# Shaping a minibinder against NfuA

The surface this binder covers is a set of exposed β-strands and a neighbouring helix on the Fe/S biogenesis protein NfuA from Candidatus Portiera aleyrodidarum. It offers backbone groups for hydrogen bonding, hydrophobic side chains and scattered charges. The starting design, a 63-residue minibinder, pairs its first strand with a target strand, while its second and third strands reach over the adjoining surface.

Target sequence: MNKSIKESNIIITKSAQNYLANLLYNHNIANGVRIFLNKKYAEPSIEFCYKLSDNDIKIKLSKLNVYLDKESLPFIKNAVVDFTMDRLGGKLTIKIPKTENNYDLENKVNFIIDNEINPSLASHGGFIRLIKINNEKNAILQFDGGCKGCVSVNLTLKKHVKRILLERIPELTEIIDLTDHTDNNKAYYK

Starting binder sequence: MNFDFFPEIYLIPFEDDDGRYLLVIEIFEDPDDPDLRRVRITIYDENGDELYRFEFRYRLPRR

Co-folded model of the target and the binder:
């Protein structure tokens, strides 16, 4: 059994599979779709798979191939891809379940970010944003919102931000930096 | 059931004399205002490379 498939728990409904398969067939397009987190915008998305990536995990379904961006898996775990008819011919949705506790936890994290962390970072051109809190109570942050060009300072600031959040919010297990999961071969420093 | 905010996604393939393209329309709910929508329109070429991207917001009519 492929370990990555077990860890994803991604559900693509029969209606979504049928819709995507028919779309690919009727338009003679690439034989598959790719699901990923758009890290520039921190949002889940889907595209036709015209080219394979080293980080793609292939799932062969009966009517189509689905490719998952491996680096996106922690952020899209348990996603449900569904299709619903509408007046425009139908739409896909990608929904990720969240728990009631994560809502309260998100509010606590955002309060500290908005009222303490980002104001202090703004004087240095820095900004962070909470992307999500996963089921293990890890807070996933995006530091690329403004902490560029100062990697050594950014490292110290990142450690400080993580320490503040974990001290103030004991329900959190860990802080995950979304930037570390990118394919940033363009890092400013080595 | 509560979910993280997700796009509603429309995948619209089209072609012209130069090739095949994919128009993607993504509609997001605003996390702070249930009456706002953010729309992102992207066009990909046949190689999957992004040619164009445009975003705007609109407010739903309601009472």
């Amino acid at each position: 059994m492929n370990k990555s498939i077990k860890e994803s728990n991604i559900i693509i409904t029969k209606s979504a599979q049928n819709y995507l398969a028919n779309l690919l067939y009727n338009h003679n397009i690439a034989n598959g779709v790719r699901i990923f987190l758009n890290k520039k915008y921190a949002e889940p998305s889907i595209e036709f798979c015209y080219k394979l990536s080293d980080n793609d995990i292939k799932i062969k379904l009966s009517k189509l191939n689905v490719y998952l961006d491996k680096e996106s898996l922690p952020f899209i775990k348990n996603a449900v891809v569904d299709f619903t008819m509408d007046r425009l011919g139908g739409k896909l949705t990608i929904k990720i379940p969240k728990t009631e506790n994560n809502y309260d936890l998100e509010n606590k994290v955002n309060f500290i970010i908005d009222n303490e962390i980002n104001p202090s970072l703004a004087s240095h051109g820095g900004f962070i944003r909470l992307i999500k809190i996963n089921n293990e109570k890890n807070a996933i942050l995006q530091f690329d919102g403004g902490c560029k060009g100062c990697v050594s300072v950014n490292l110290t600031l990142k450690k400080h931000v993580k320490r503040i959040l974990l001290e103030r919010i004991p329900e959190l297990t860990e802080i995950i930096d979304l930037t570390d999961h990118t394919d940033n071969n363009k890092a400013y420093y080595k | 059931m509560n979910f993280d905010f997700f796009p509603e996604i429309y995948l619209i393939p089209f072609e012209d004399d130069d090739g095949r393209y994919l128009l993607v329309i993504e509609i997001f709910e605003d996390p702070d205002d249930p009456d706002l929508r953010r729309v992102r329109i992207t066009i990909y070429d046949e190689n999957g490379d992004e040619l164009y991207r445009f975003e705007f917001r609109y407010r739903l009519p309601r009472r």

All structures and binding effects here are model predictions, so experiments might show something different. Each trial mutates the template, meaning the best design so far. Mutations are always in the binder, and target residues are identified as such.

## The middle of the first strand

Trial 1 introduces Glu8→Phe/Ile9→Leu, which produces looser predicted binding than the starting template. In the template, Glu8 forms a salt bridge with target Lys91, while Ile9 rests against target Ile46, Leu92 and Ile94. The variant cannot be placed reliably on the target. Losing the charge pair or the strand-favoring shape of isoleucine could be responsible, and neither mutation is kept.

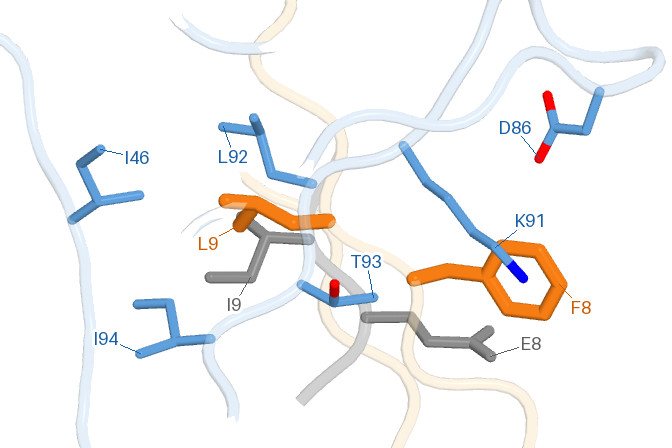
Glu8→Phe/Ile9→Leu is overlaid on the template's pose, with old side chains in gray, new ones in orange and target residues, including Ile46, Lys91 and Ile94, in blue. The close-ups each come from a single predicted structure, whose polar contacts are dashed; the text counts only contacts that most of the models share.

In trial 2, according to the structural model, Pro7→Asp/Ile9→Leu decreases binding. The template's Pro7 lies against target Pro44, but the variant's position is too uncertain to assign contacts. Ile9→Leu is common to both trials, which makes it a suspect without isolating its effect.

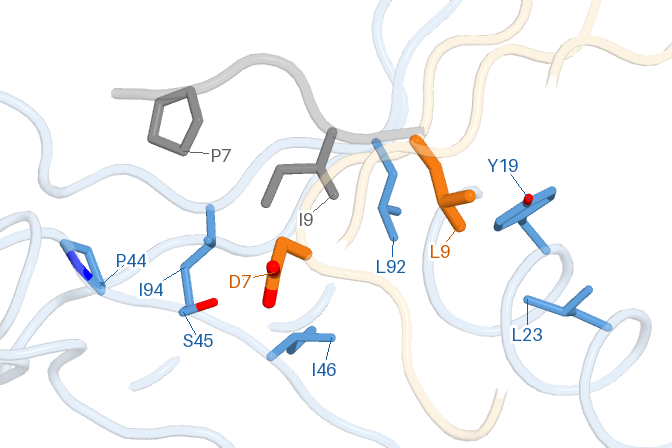
Pro7→Asp/Ile9→Leu is shown with target Pro44, Ile46, Leu92 and Ile94.

## The loops and neighbouring strands

In trial 3, the Phe3→Leu variant seems, in the model, to bind about as strongly as the template. Phe3 reaches from a loop to target Lys95, Ile96 and Pro97, whereas leucine finds no lasting partner. Either those contacts matter little, or a new one between binder Val24 and target Phe48 compensates. The template stays.

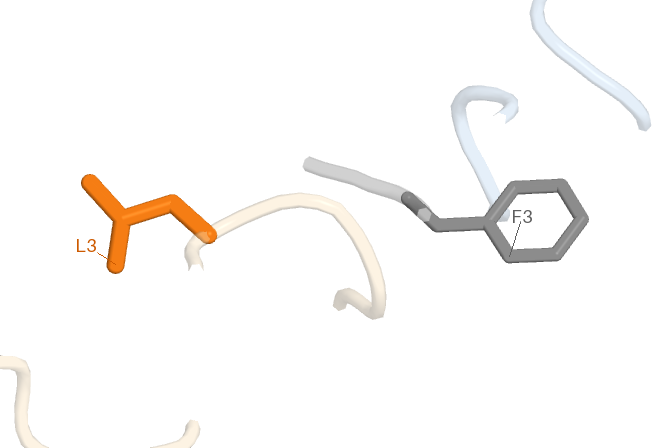
Phe3→Leu is shown with the old binder overlaid on the new pose and no target residue near enough to draw.

According to the prediction for trial 4, the Phe28→Lys variant binds no differently from the template. Both side chains lie against target Glu43, and lysine adds a salt bridge. That glutamate already pairs with binder Arg38 and Arg40, so another positive charge may have little to offer. Phe28 remains.

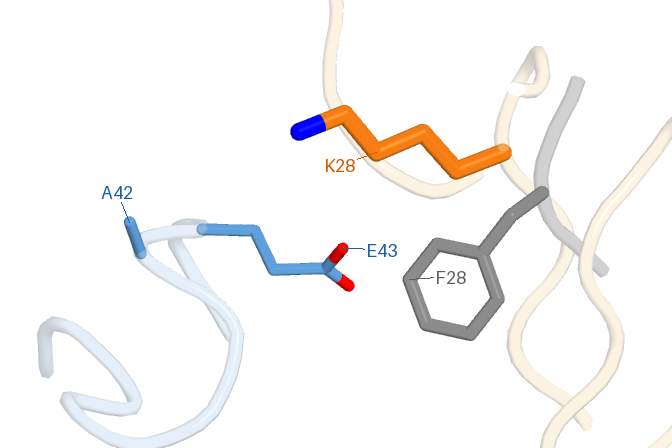
Phe28→Lys is shown beside target Ala42 and Glu43.

Trial 5, Glu46→Pro, produces computed binding equivalent to the template's. Glu46 only grazes target Tyr50 from its loop, and proline makes no consistent contact. There appears to be little to lose here, and the mutation is not adopted.

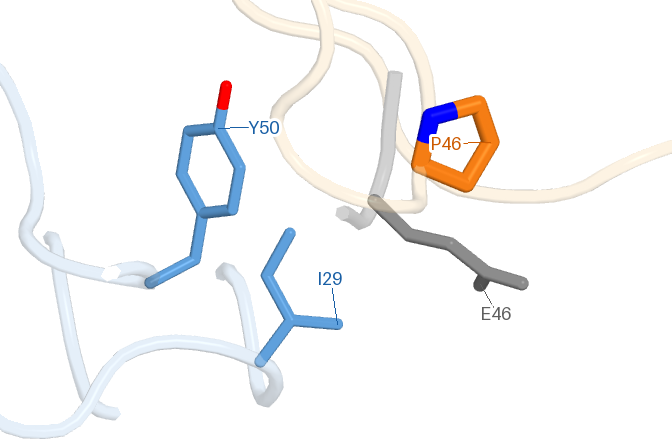
Glu46→Pro is shown with target Ile29 and Tyr50.

In trial 6, the model indicates that Phe3→Asp leaves binding unaffected. Like leucine, aspartate gives up the ring's contacts. Since such different replacements are both tolerated, Phe3 probably contributes little in this template, which is still the starting design.

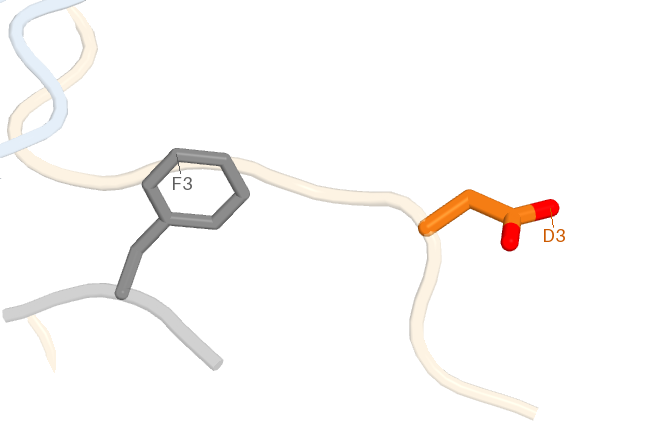
Phe3→Asp is shown with the old binder superimposed on the new pose and no target residue within drawing range.

In trial 7, the Leu22→His/Tyr44→Glu variant appears in the prediction to bind less strongly than the template. Leu22, on the second strand, meets target Phe48, while Tyr44, on the third, brushes target Glu47. No dependable placement emerges for the variant, which is dropped. A polar histidine may suit the aromatic ring poorly, or the two glutamates may repel.

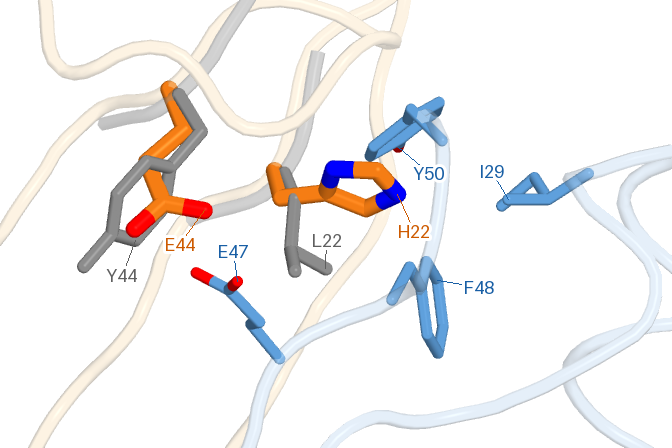
Leu22→His/Tyr44→Glu is overlaid on the template's pose near target Glu47, Phe48 and Tyr50.

## Along the paired strands

For trial 8, the prediction is that the Pro7→Val variant binds far better than the template. Where proline touches target Pro44, valine packs against target Ile94 and forms a backbone hydrogen bond with it. Proline lacks the amide hydrogen used in strand pairing, so replacing it plausibly completes the seam between the proteins. Binder Phe5 also gains contacts with target Glu43, Pro44 and Ile94, while Phe3 leaves target Ile96. This variant becomes the template.

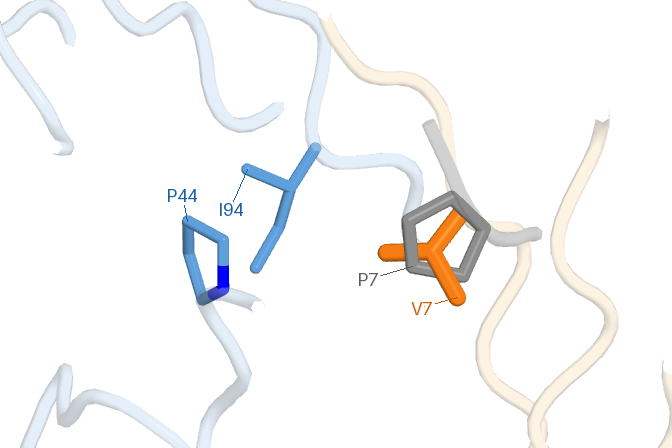
Pro7→Val is shown with target Pro44 and Ile94.

Trial 9, Asp4→Asn/Phe5→Met, produces looser modelled binding than the new template. Position 4 trades its backbone hydrogen bond with target Ile96 for contact with target Glu43. Met5 still bonds to and touches target Ile96, but misses the ring's other partners. Fresh contacts from binder Leu11, Leu22 and Arg38 apparently do not make up the difference.

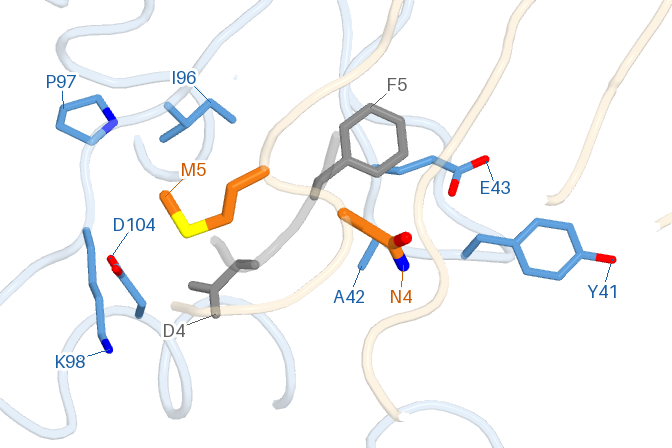
Asp4→Asn/Phe5→Met is shown near target Glu43, Ile96 and Asp104.

In trial 10, according to the structural model, Phe5→Asp/Arg40→Trp greatly decreases binding. Asp5 keeps the backbone bond and finds a salt bridge with target Lys132, but loses the ring's packing and brings a negative charge close to target Glu43. Trp40 lies against target Lys40 and Tyr41, and the salt bridges from binder positions 38 and 40 to target Glu43 disappear. Either mutation could drive the decline, which comes despite a new pairing of binder Glu55 with target Lys40.

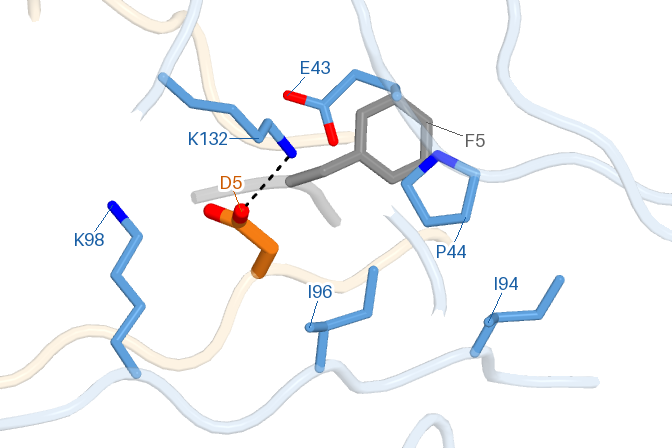
Phe5→Asp is shown with target Glu43, Pro44, Ile96 and Lys132.

In trial 11, Phe5→Met alone gives a variant that the model suggests binds less strongly than the template. Methionine retains the backbone bond and touches target Pro44 and Ile96, but not target Glu43 or Ile94. With position 5 isolated, the likely lesson is that a broad, rigid ring fills this site better than a flexible chain. Phe5 stays.

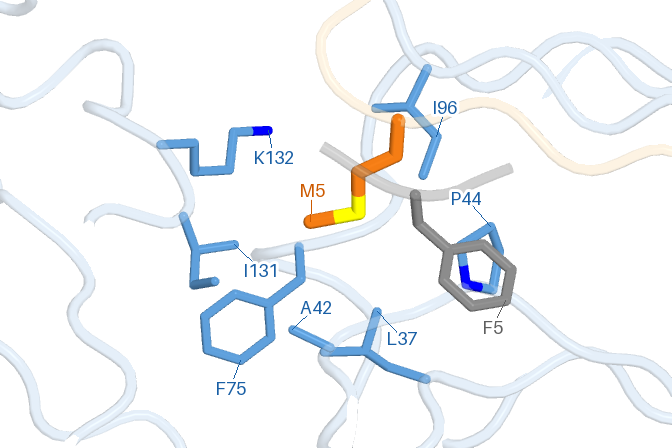
Phe5→Met is shown among target Leu37, Pro44, Phe75 and Ile96.

According to the prediction for trial 12, the Val7→Asn/Glu8→Asp variant binds much as the template does. Asn7 preserves the backbone bond with target Ile94 and swaps valine's packing for a hydrogen bond to the backbone of target Pro44. Asp8 keeps the salt bridge with target Lys91 and bonds to target Thr93. Elsewhere, binder Asp32 gains a salt bridge and Arg38 loses one. The pair is not adopted, but it suggests that backbone pairing matters more at position 7 than valine itself.

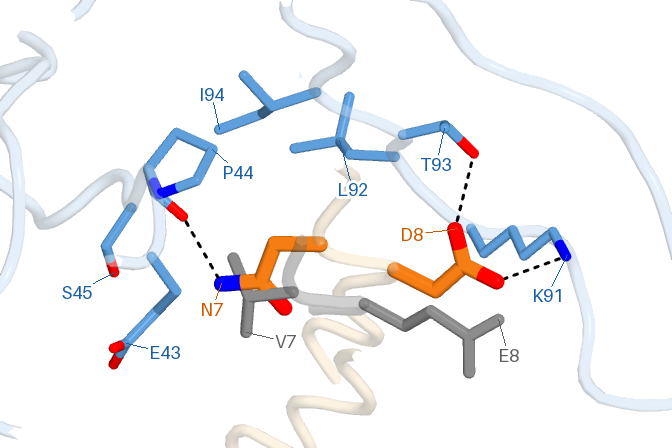
Val7→Asn/Glu8→Asp is shown with target Pro44, Lys91, Thr93 and Ile94.

Trial 13, Tyr10→Phe, produces looser predicted binding than the template. Tyrosine hydrogen-bonds to target Asp86 and lies across target Leu88, Gly90 and Lys91, of which phenylalanine reaches only the lysine. The residues differ by just a hydroxyl, so that group probably holds the ring against the target loop. Tyr10 is retained.

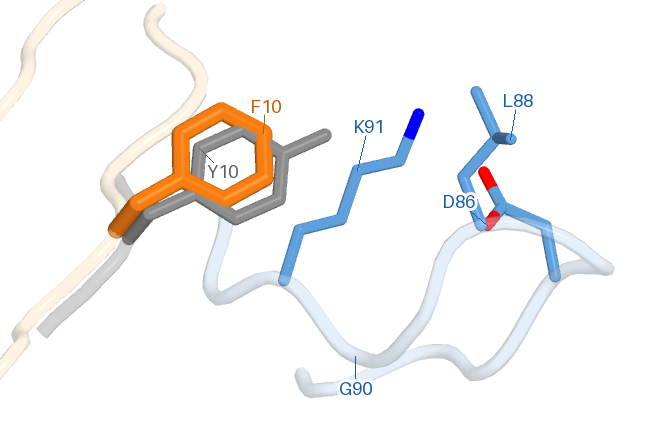
Tyr10→Phe is shown with target Asp86, Leu88, Gly90 and Lys91.

## The two ends of the interface

In trial 14, the structural model indicates that Asp4→Ser/Leu22→Val increases binding. Ser4 keeps the backbone pairing with target Ile96, and its hydroxyl bonds to that residue's backbone and to target Asp104, which an aspartate would tend to repel. Val22 maintains contact with target Phe48 and adds target His27. Binder Pro13 also reaches target Phe48, and binder Arg20 bonds to target Asn28. The mutations' effects cannot be separated, and both enter the template.

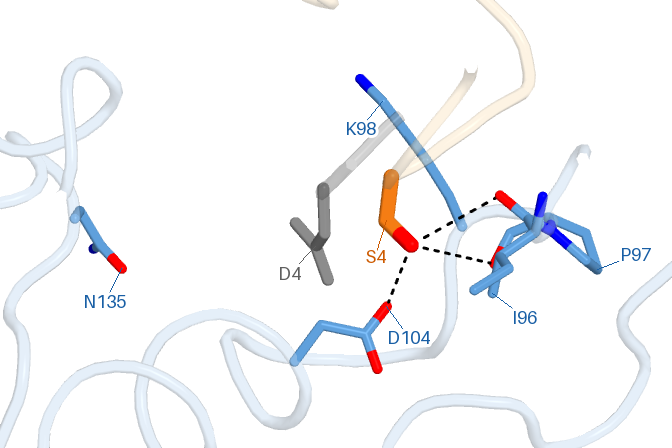
Asp4→Ser is shown with target Ile96, Lys98 and Asp104.

In trial 15, the Phe3→Glu variant seems, as modelled, to bind less strongly than this template. Phe3 touches target Lys95, whereas glutamate only skims target Pro97 and Lys98. Leucine and aspartate are tolerated in the starting design, so losing the ring is an incomplete explanation. The cost may be indirect: binder Ser4 loses its bond to target Asp104, and binder Arg20 its bond to target Asn28. Phe3 stays.

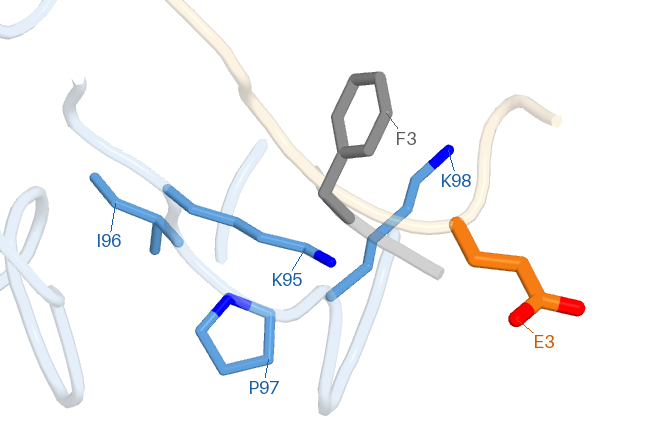
Phe3→Glu is shown beside target Lys95, Pro97 and Lys98.

According to the prediction for trial 16, the Tyr44→Arg/Glu46→Phe variant binds better than the template. Tyr44 has no stable partner here, but arginine forms a salt bridge with target Glu47. Phe46 settles against target Ile29 and Tyr50, which glutamate scarcely reaches, and binder Arg20 shifts its bond to the backbone of target His27. Both new side chains suit their surroundings, so either or both may account for the gain, and both are kept.

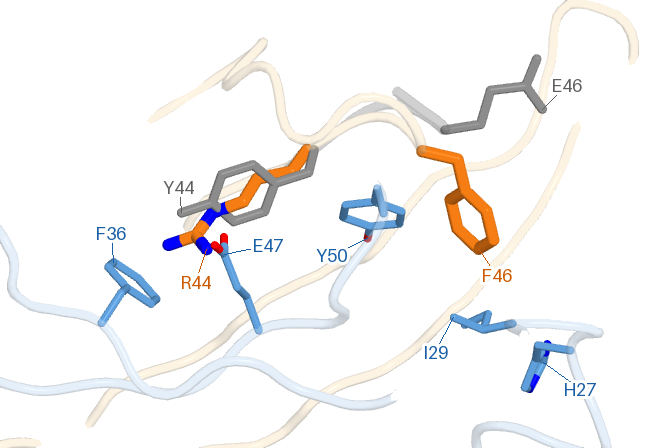
Tyr44→Arg/Glu46→Phe is shown with target Ile29, Glu47 and Tyr50.

## The whole interface

The best design carries Asp4→Ser/Pro7→Val/Leu22→Val/Tyr44→Arg/Glu46→Phe. Its interface is modelled with confidence, and it is predicted to bind far better than the starting design.

Final binder sequence: MNFSFFVEIYLIPFEDDDGRYVLVIEIFEDPDDPDLRRVRITIRDFNGDELYRFEFRYRLPRR

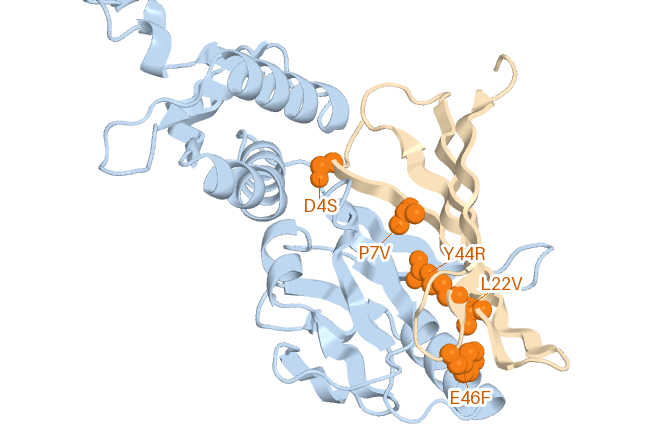
The final complex is shown with the target in pale blue, the binder in pale orange and the mutated side chains as orange spheres.

Above all, the predictions favor a first strand that pairs without interruption along target Leu92, Ile94 and Ile96, with a residue such as valine at position 7. On that strand they favor an aromatic ring at position 5 and a tyrosine at 10 to reach target Asp86. An acid at 8 and isoleucine at 9 look worth keeping, though that evidence comes only from paired mutations.

With the same caution, they favor serine at position 4, a small or medium hydrophobic side chain at 22, arginines facing target Glu43 and Glu47, and an aromatic residue at 46 against target Ile29 and Tyr50. They give no reward for an extra positive charge at position 28. They argue against proline at 7, methionine at 5, glutamate at 3 in the improved template, removal of the hydroxyl at 10 and, more tentatively, acids at 5 or 44, where the binder faces the target's glutamates.